# Designing a minibinder against a PaaI family thioesterase

The target is a PaaI family thioesterase from Methanomicrobiales.

Target sequence: MDAETARVVTSFDDCGFARTLGLRVIAVEDGAVTVAMDGEGTFNRSGAVHGGAIFALADHAFGCAANLAGHEVTLAAEISYLSPATGPLTATARRAAVTPTVSLYRVEVRQGDRLIALFSGHGFRLGEGSRGLLNLPEDKPDCDG

Starting binder: SEEDDEENRFTKEQLKRVIRILERAIEALIEILKNNDLSPKNRKLRKSLLEEFIDAYEDSRKTLAEFGGDDVDEEVKEIKRKLKKFRKEAKNL

All structures and binding effects described here are computed; none are measured.

## Trial 1: Q14L+L45K

What does Q14L+L45K do to the starting binder?

Computed binding goes down sharply, and the variant cannot be placed reliably. Originally, binder Q14 rests against target L104, and binder L45 against target G132 and L136. Lysine may suit that nonpolar patch poorly, but neither replacement is tested alone.

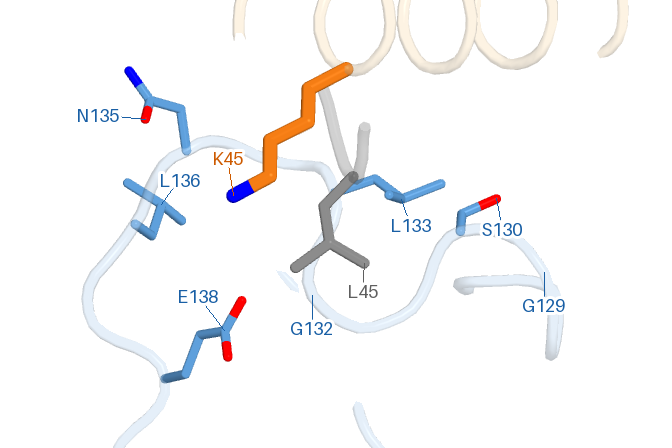
L45K near target G132, L133 and L136, with the old side chain gray, the new one orange and target residues blue. Throughout, dashed lines are the polar contacts of just the one model drawn; only those that persist from model to model count as bonds in the text.

## Trial 2: E7S+V18S+R46Y

How does E7S+V18S+R46Y fare?

It comes out far behind in the prediction, with no dependable pose. Binder E7 and R46 only graze the target, whereas V18, in helix 1, sits against target V102 and H122. Putting polar serine into that contact is a plausible cause.

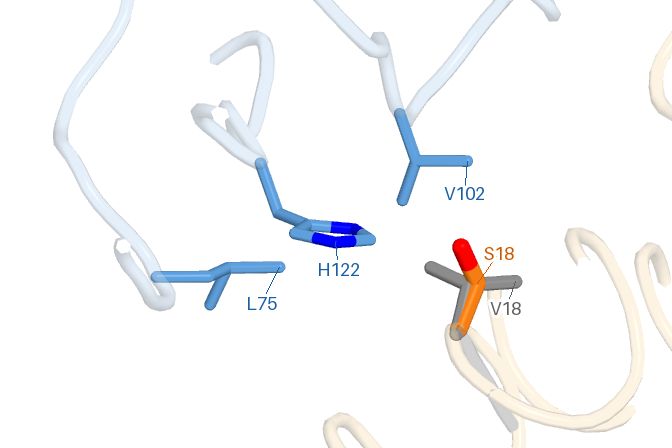
V18S beside target L75, V102 and H122.

## Trial 3: S48N+E52H

What follows from S48N+E52H in helix 2?

Predicted affinity is lower. Binder S48 hydrogen-bonds to the target's G129 backbone, and binder E52 to the target's G127 backbone and S130. Asparagine loses steady contact and histidine keeps only target F124, so the missing bonds to this loop probably matter.

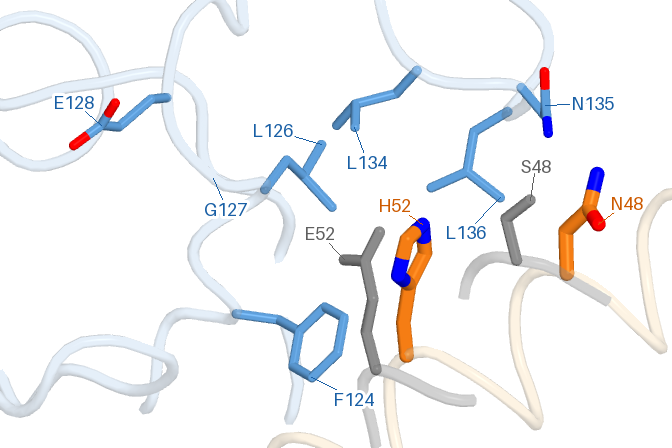
S48N+E52H with target F124, L126 and G127.

## Trial 4: R9V+N42K

Does R9V+N42K shift the prediction?

Computed binding stays about level, and the starting design remains the current lead. Binder position 9 merely brushes target A96 and A97 with either side chain, while position 42 makes no lasting contact.

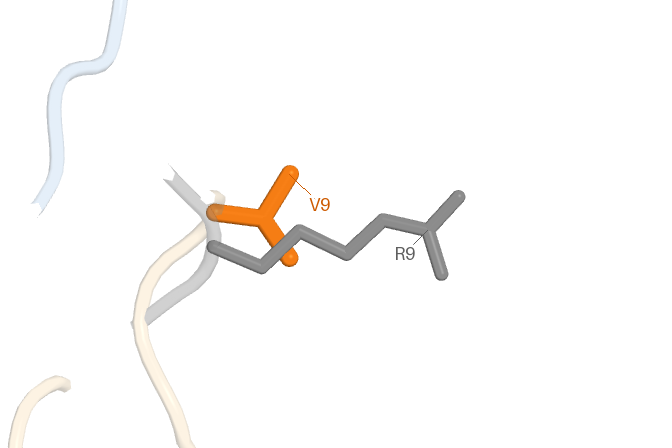
R9V, with no target residue close enough to draw.

## Trial 5: F10H+L22Y

What happens with F10H+L22Y?

Predicted affinity is much lower, and the pose becomes uncertain. Binder F10 nestles among target A97, V98, T99 and V102 through L104, while binder L22 meets target L75 and F124. Both replacements bring polar groups to largely hydrophobic surfaces, and either could be responsible.

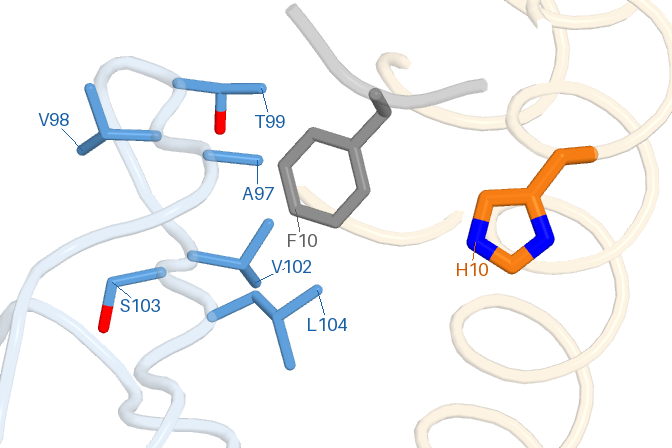
F10H laid onto the earlier design's pose, with target A97, V98, V102 and L104.

## Trial 6: L22V+K41W+E52W

Where does L22V+K41W+E52W land?

It comes out behind in the prediction. The shorter binder V22 hardly reaches target L75, and binder W41 makes no stable contact. Binder W52 spreads over target F124, L126, S130 and L133 but lacks glutamate's hydrogen bonds. The added surface apparently cannot offset the losses.

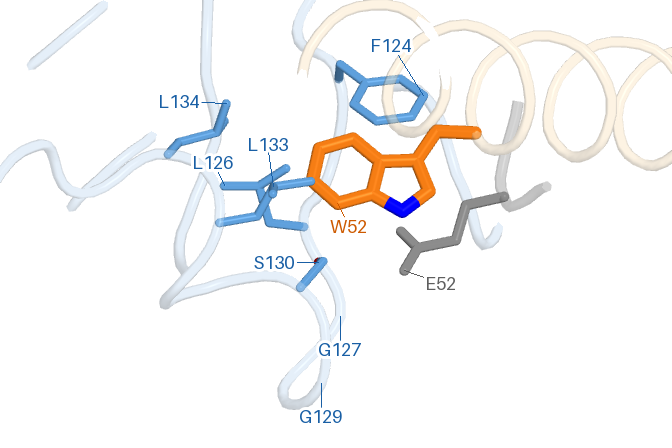
E52W among target F124, L126, S130 and L133.

## Trial 7: S60H

What does S60H do on its own?

Computed binding goes up, making this the current lead. Binder S60, in helix 2, has no consistent partner, but histidine hydrogen-bonds to target T99 and lies against T99 and V102. Its longer reach and polar ring seem to suit this junction of loop and strand.

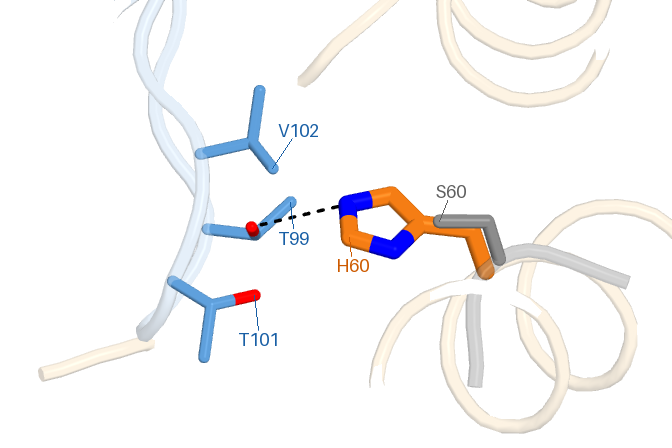
S60H beside target T99, T101 and V102.

## Trial 8: R9S+L49D

How does R9S+L49D compare with the current lead?

It comes out far behind in the prediction and finds no reliable placement. Both original residues touch the target only lightly in the current lead, so contacts explain little. Binder D49 may place a charge too near hydrophobic target L126 and L133.

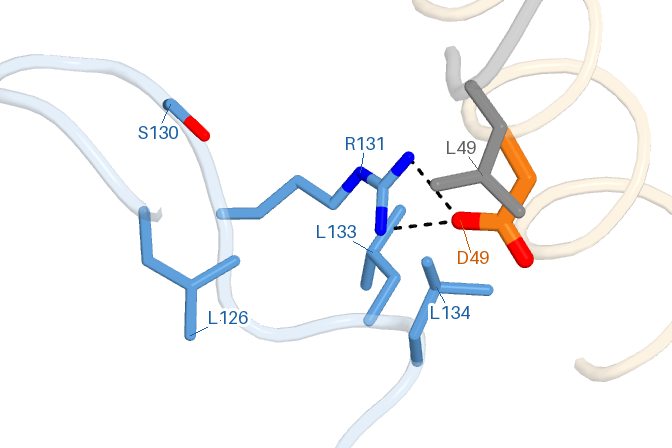
L49D near target L126, S130 and L133.

## Trial 9: E2R+R17L+S48E

What is the effect of E2R+R17L+S48E?

Predicted affinity is essentially unchanged. R17L removes a salt bridge to target E78, S48E trades a hydrogen bond for packing against target G129 and S130, and binder position 2 stays unengaged. The salt bridge looks dispensable, unless other changes compensate.

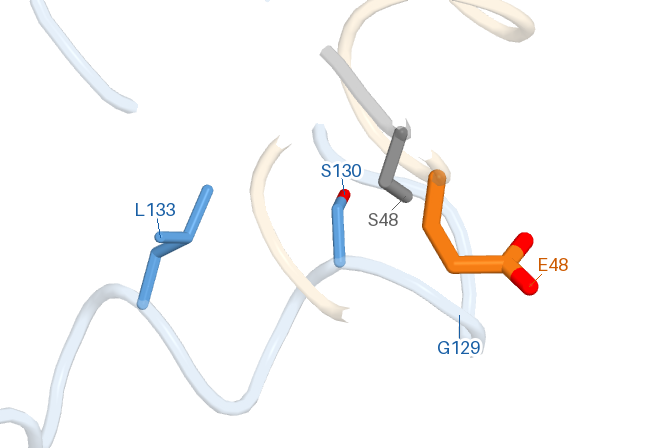
S48E with target G129, S130 and L133.

## Trial 10: Q14S+I21V

What comes of Q14S+I21V in helix 1?

Computed binding goes down. Binder S14 only skims target L104, where glutamine fits closely, and binder V21 keeps target L75 and A76 but loses H122. Both side chains are shorter, suggesting that reach toward these strands matters.

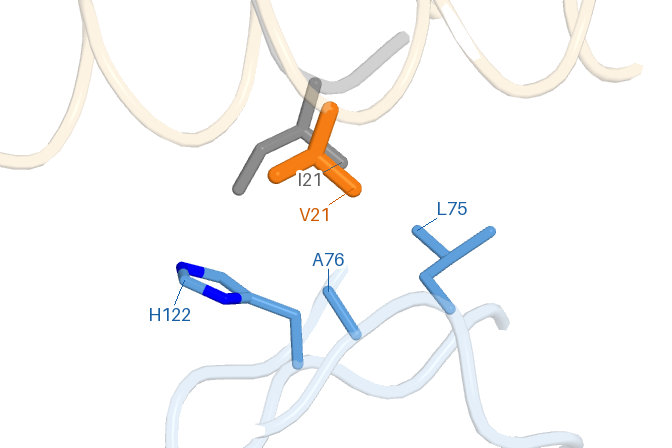
I21V facing target L75, A76 and H122.

## Trial 11: R17M+E52D

How does the binder respond to R17M+E52D?

Predicted affinity is lower. Binder M17 gives up the salt bridge to target E78. Binder D52 retains target F124 and the bond to S130, but misses the G127 backbone. Since trial 9 tolerates losing the bridge, aspartate's shorter reach is the likelier cause.

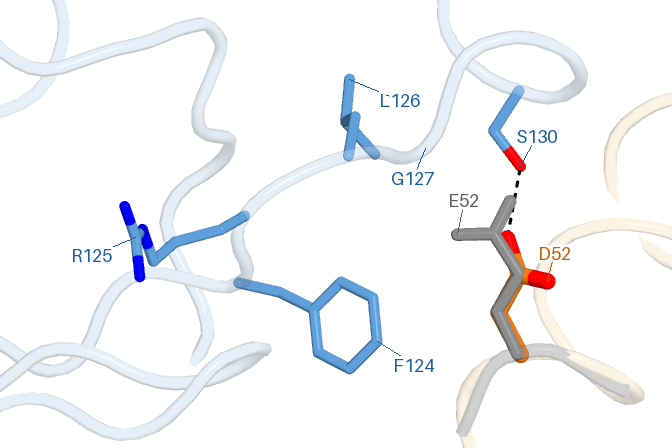
E52D beside target F124, G127 and S130.

## Trial 12: F53L+K85E

What does F53L+K85E change?

The pair comes out ahead in the prediction and joins S60H in the current lead. Binder L53 keeps target F124 but releases L75, while binder position 85, in helix 3, has no target partner. Elsewhere, binder L22 gains target V102, and binder S48 switches its hydrogen bond from target S130 to the G129 backbone. Leucine may let the helices settle differently, though neither replacement is isolated.

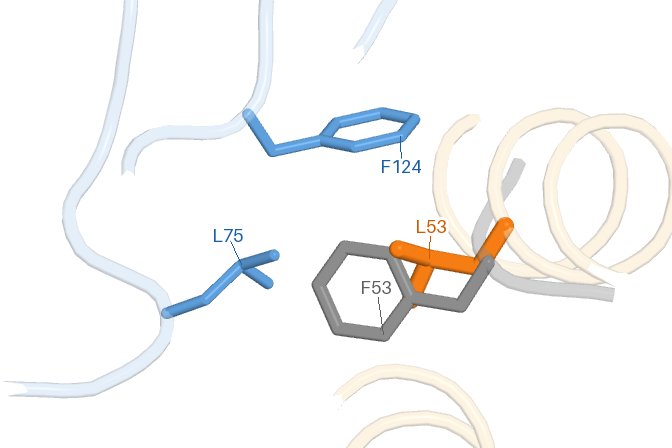
F53L with target L75 and F124.

## Trial 13: E2K+N8E+A56S

Where does E2K+N8E+A56S take the design?

Computed binding goes up, and all three replacements carry forward. Binder E8 keeps the backbone hydrogen bond to target V98 and adds a salt bridge to R95. Binder S56 stays against target F124 and adds a hydrogen bond to T101. Either new polar pairing could help; binder K2 makes no regular contact.

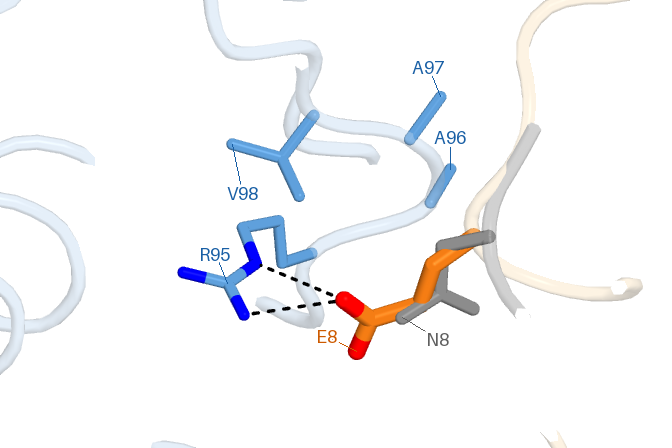
N8E alongside target R95, A96, A97 and V98.

## Trial 14: P40K+R46Y

How does P40K+R46Y perform?

Predicted affinity is lower. Binder position 40 remains off the interface, and position 46 leans on target L133 as either arginine or tyrosine. The contacts do not explain the decline.

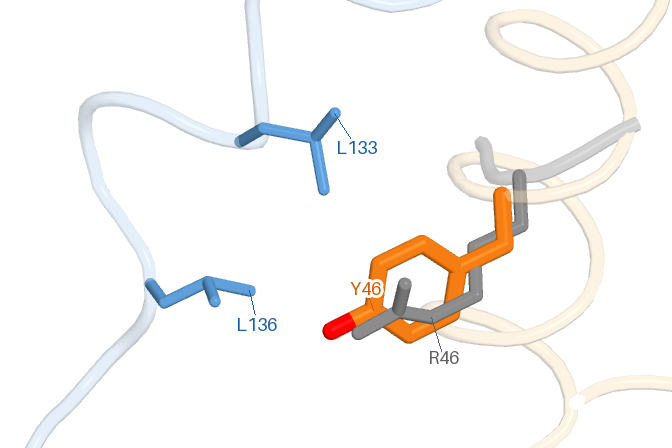
R46Y near target L133 and L136.

## Trial 15: E31A+R43K+L49F

What results from E31A+R43K+L49F?

It roughly ties the current lead in the prediction. Binder F49 keeps leucine's contacts with target F124, S130 and L133 and adds V73 and L126. Binder positions 31 and 43 stay unengaged.

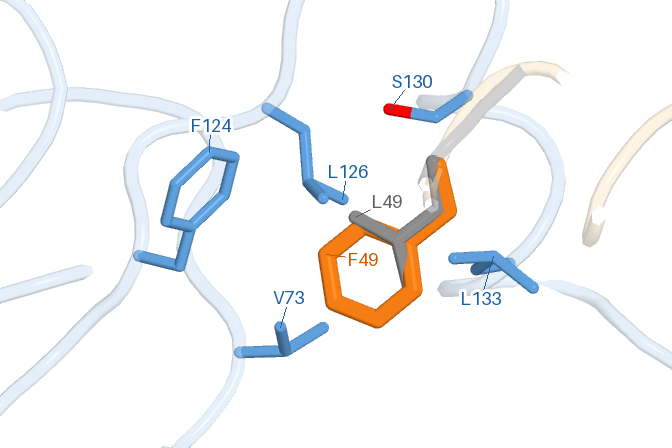
L49F among target V73, F124, L126, S130 and L133.

## Trial 16: L49F

And what about L49F alone?

Computed binding again holds about steady, so leucine stays. The ring makes the same extra contacts with target V73 and L126, suggesting that leucine already supplies enough hydrophobic surface here.

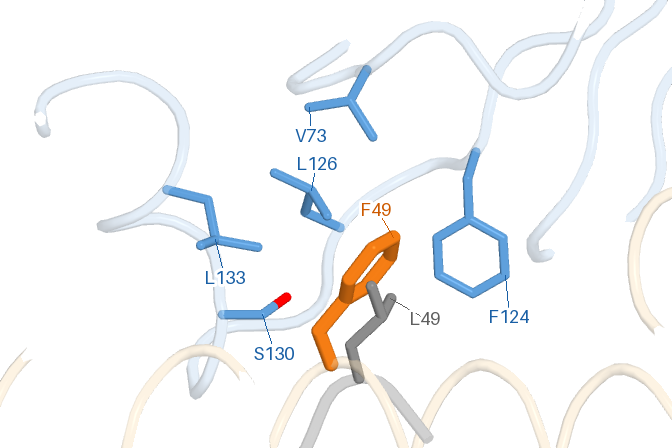
L49F with target V73, F124 and L126.

## Trial 17: N36R+P40K+R46Y

How does N36R+P40K+R46Y turn out?

Predicted affinity is far lower. Binder Y46 still meets target L133, and binder positions 36 and 40 have no steady partners. Only N36R separates this from trial 14, implicating that loop replacement in the deeper drop, for reasons the contacts do not reveal.

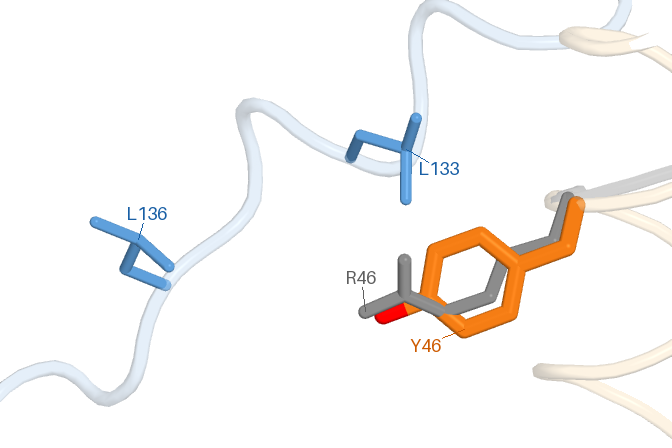
R46Y beside target L133 and L136.

## Trial 18: N42S+L45I+S48A

What does N42S+L45I+S48A do?

Computed binding is about the same, and the current lead stands. Binder I45 preserves contact with target S130, G132 and L133, and binder position 42 still grazes target L136. Binder A48 loses the hydrogen bond to target G129, which therefore appears optional.

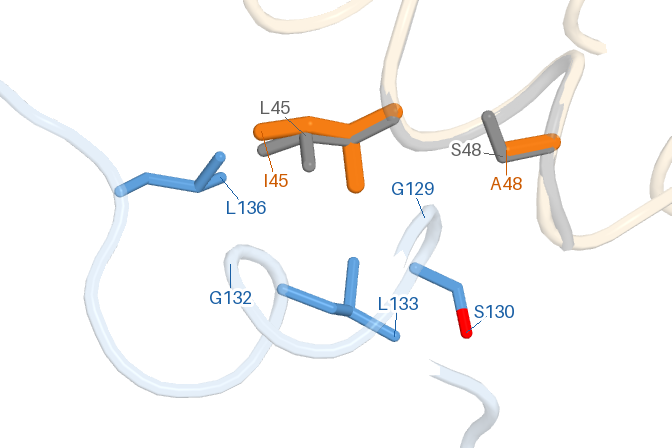
L45I+S48A with target G129, S130, G132 and L133.

## The final design and what the target wants

The best design is that of trial 13, carrying E2K+N8E+F53L+A56S+S60H+K85E. Its predicted affinity is far higher than the starting binder's.

Final sequence: SKEDDEEERFTKEQLKRVIRILERAIEALIEILKNNDLSPKNRKLRKSLLEELIDSYEDHRKTLAEFGGDDVDEEVKEIKRKLKEFRKEAKNL

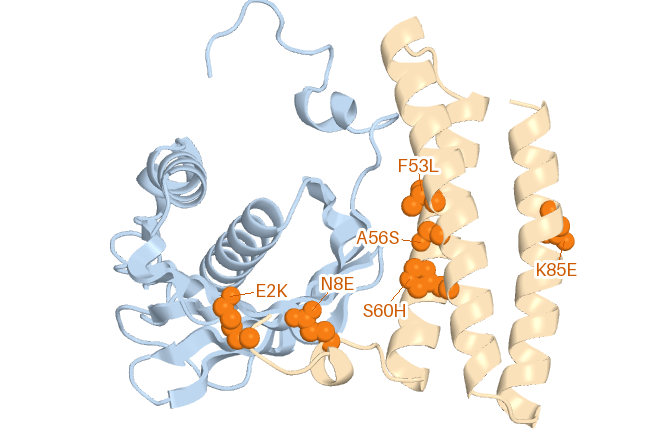
The final complex, with the target pale blue, the binder pale orange and side chains that differ from the start as orange spheres.

The predictions favor a hydrophobic center: binder F10, V18, I21, L22 and L53 covering the target strands around L75, V102, L104, H122 and F124. Binder positions 45 and 49, near target L133, also appear to want nonpolar side chains, with isoleucine tolerated at 45 and phenylalanine at 49.

Around that center, they favor polar groups that reach a partner: binder E52 to target G127 and S130, binder H60 to target T99, binder S56 to target T101, and binder E8 to target R95 and the V98 backbone. Of the retained replacements, only S60H has a predicted benefit shown alone.

The predictions argue against polar or charged replacements at the hydrophobic positions, shortening binder Q14 and I21 together, and replacing E52, although all of this is inferred from combined replacements. They also disfavor P40K+R46Y, especially with N36R.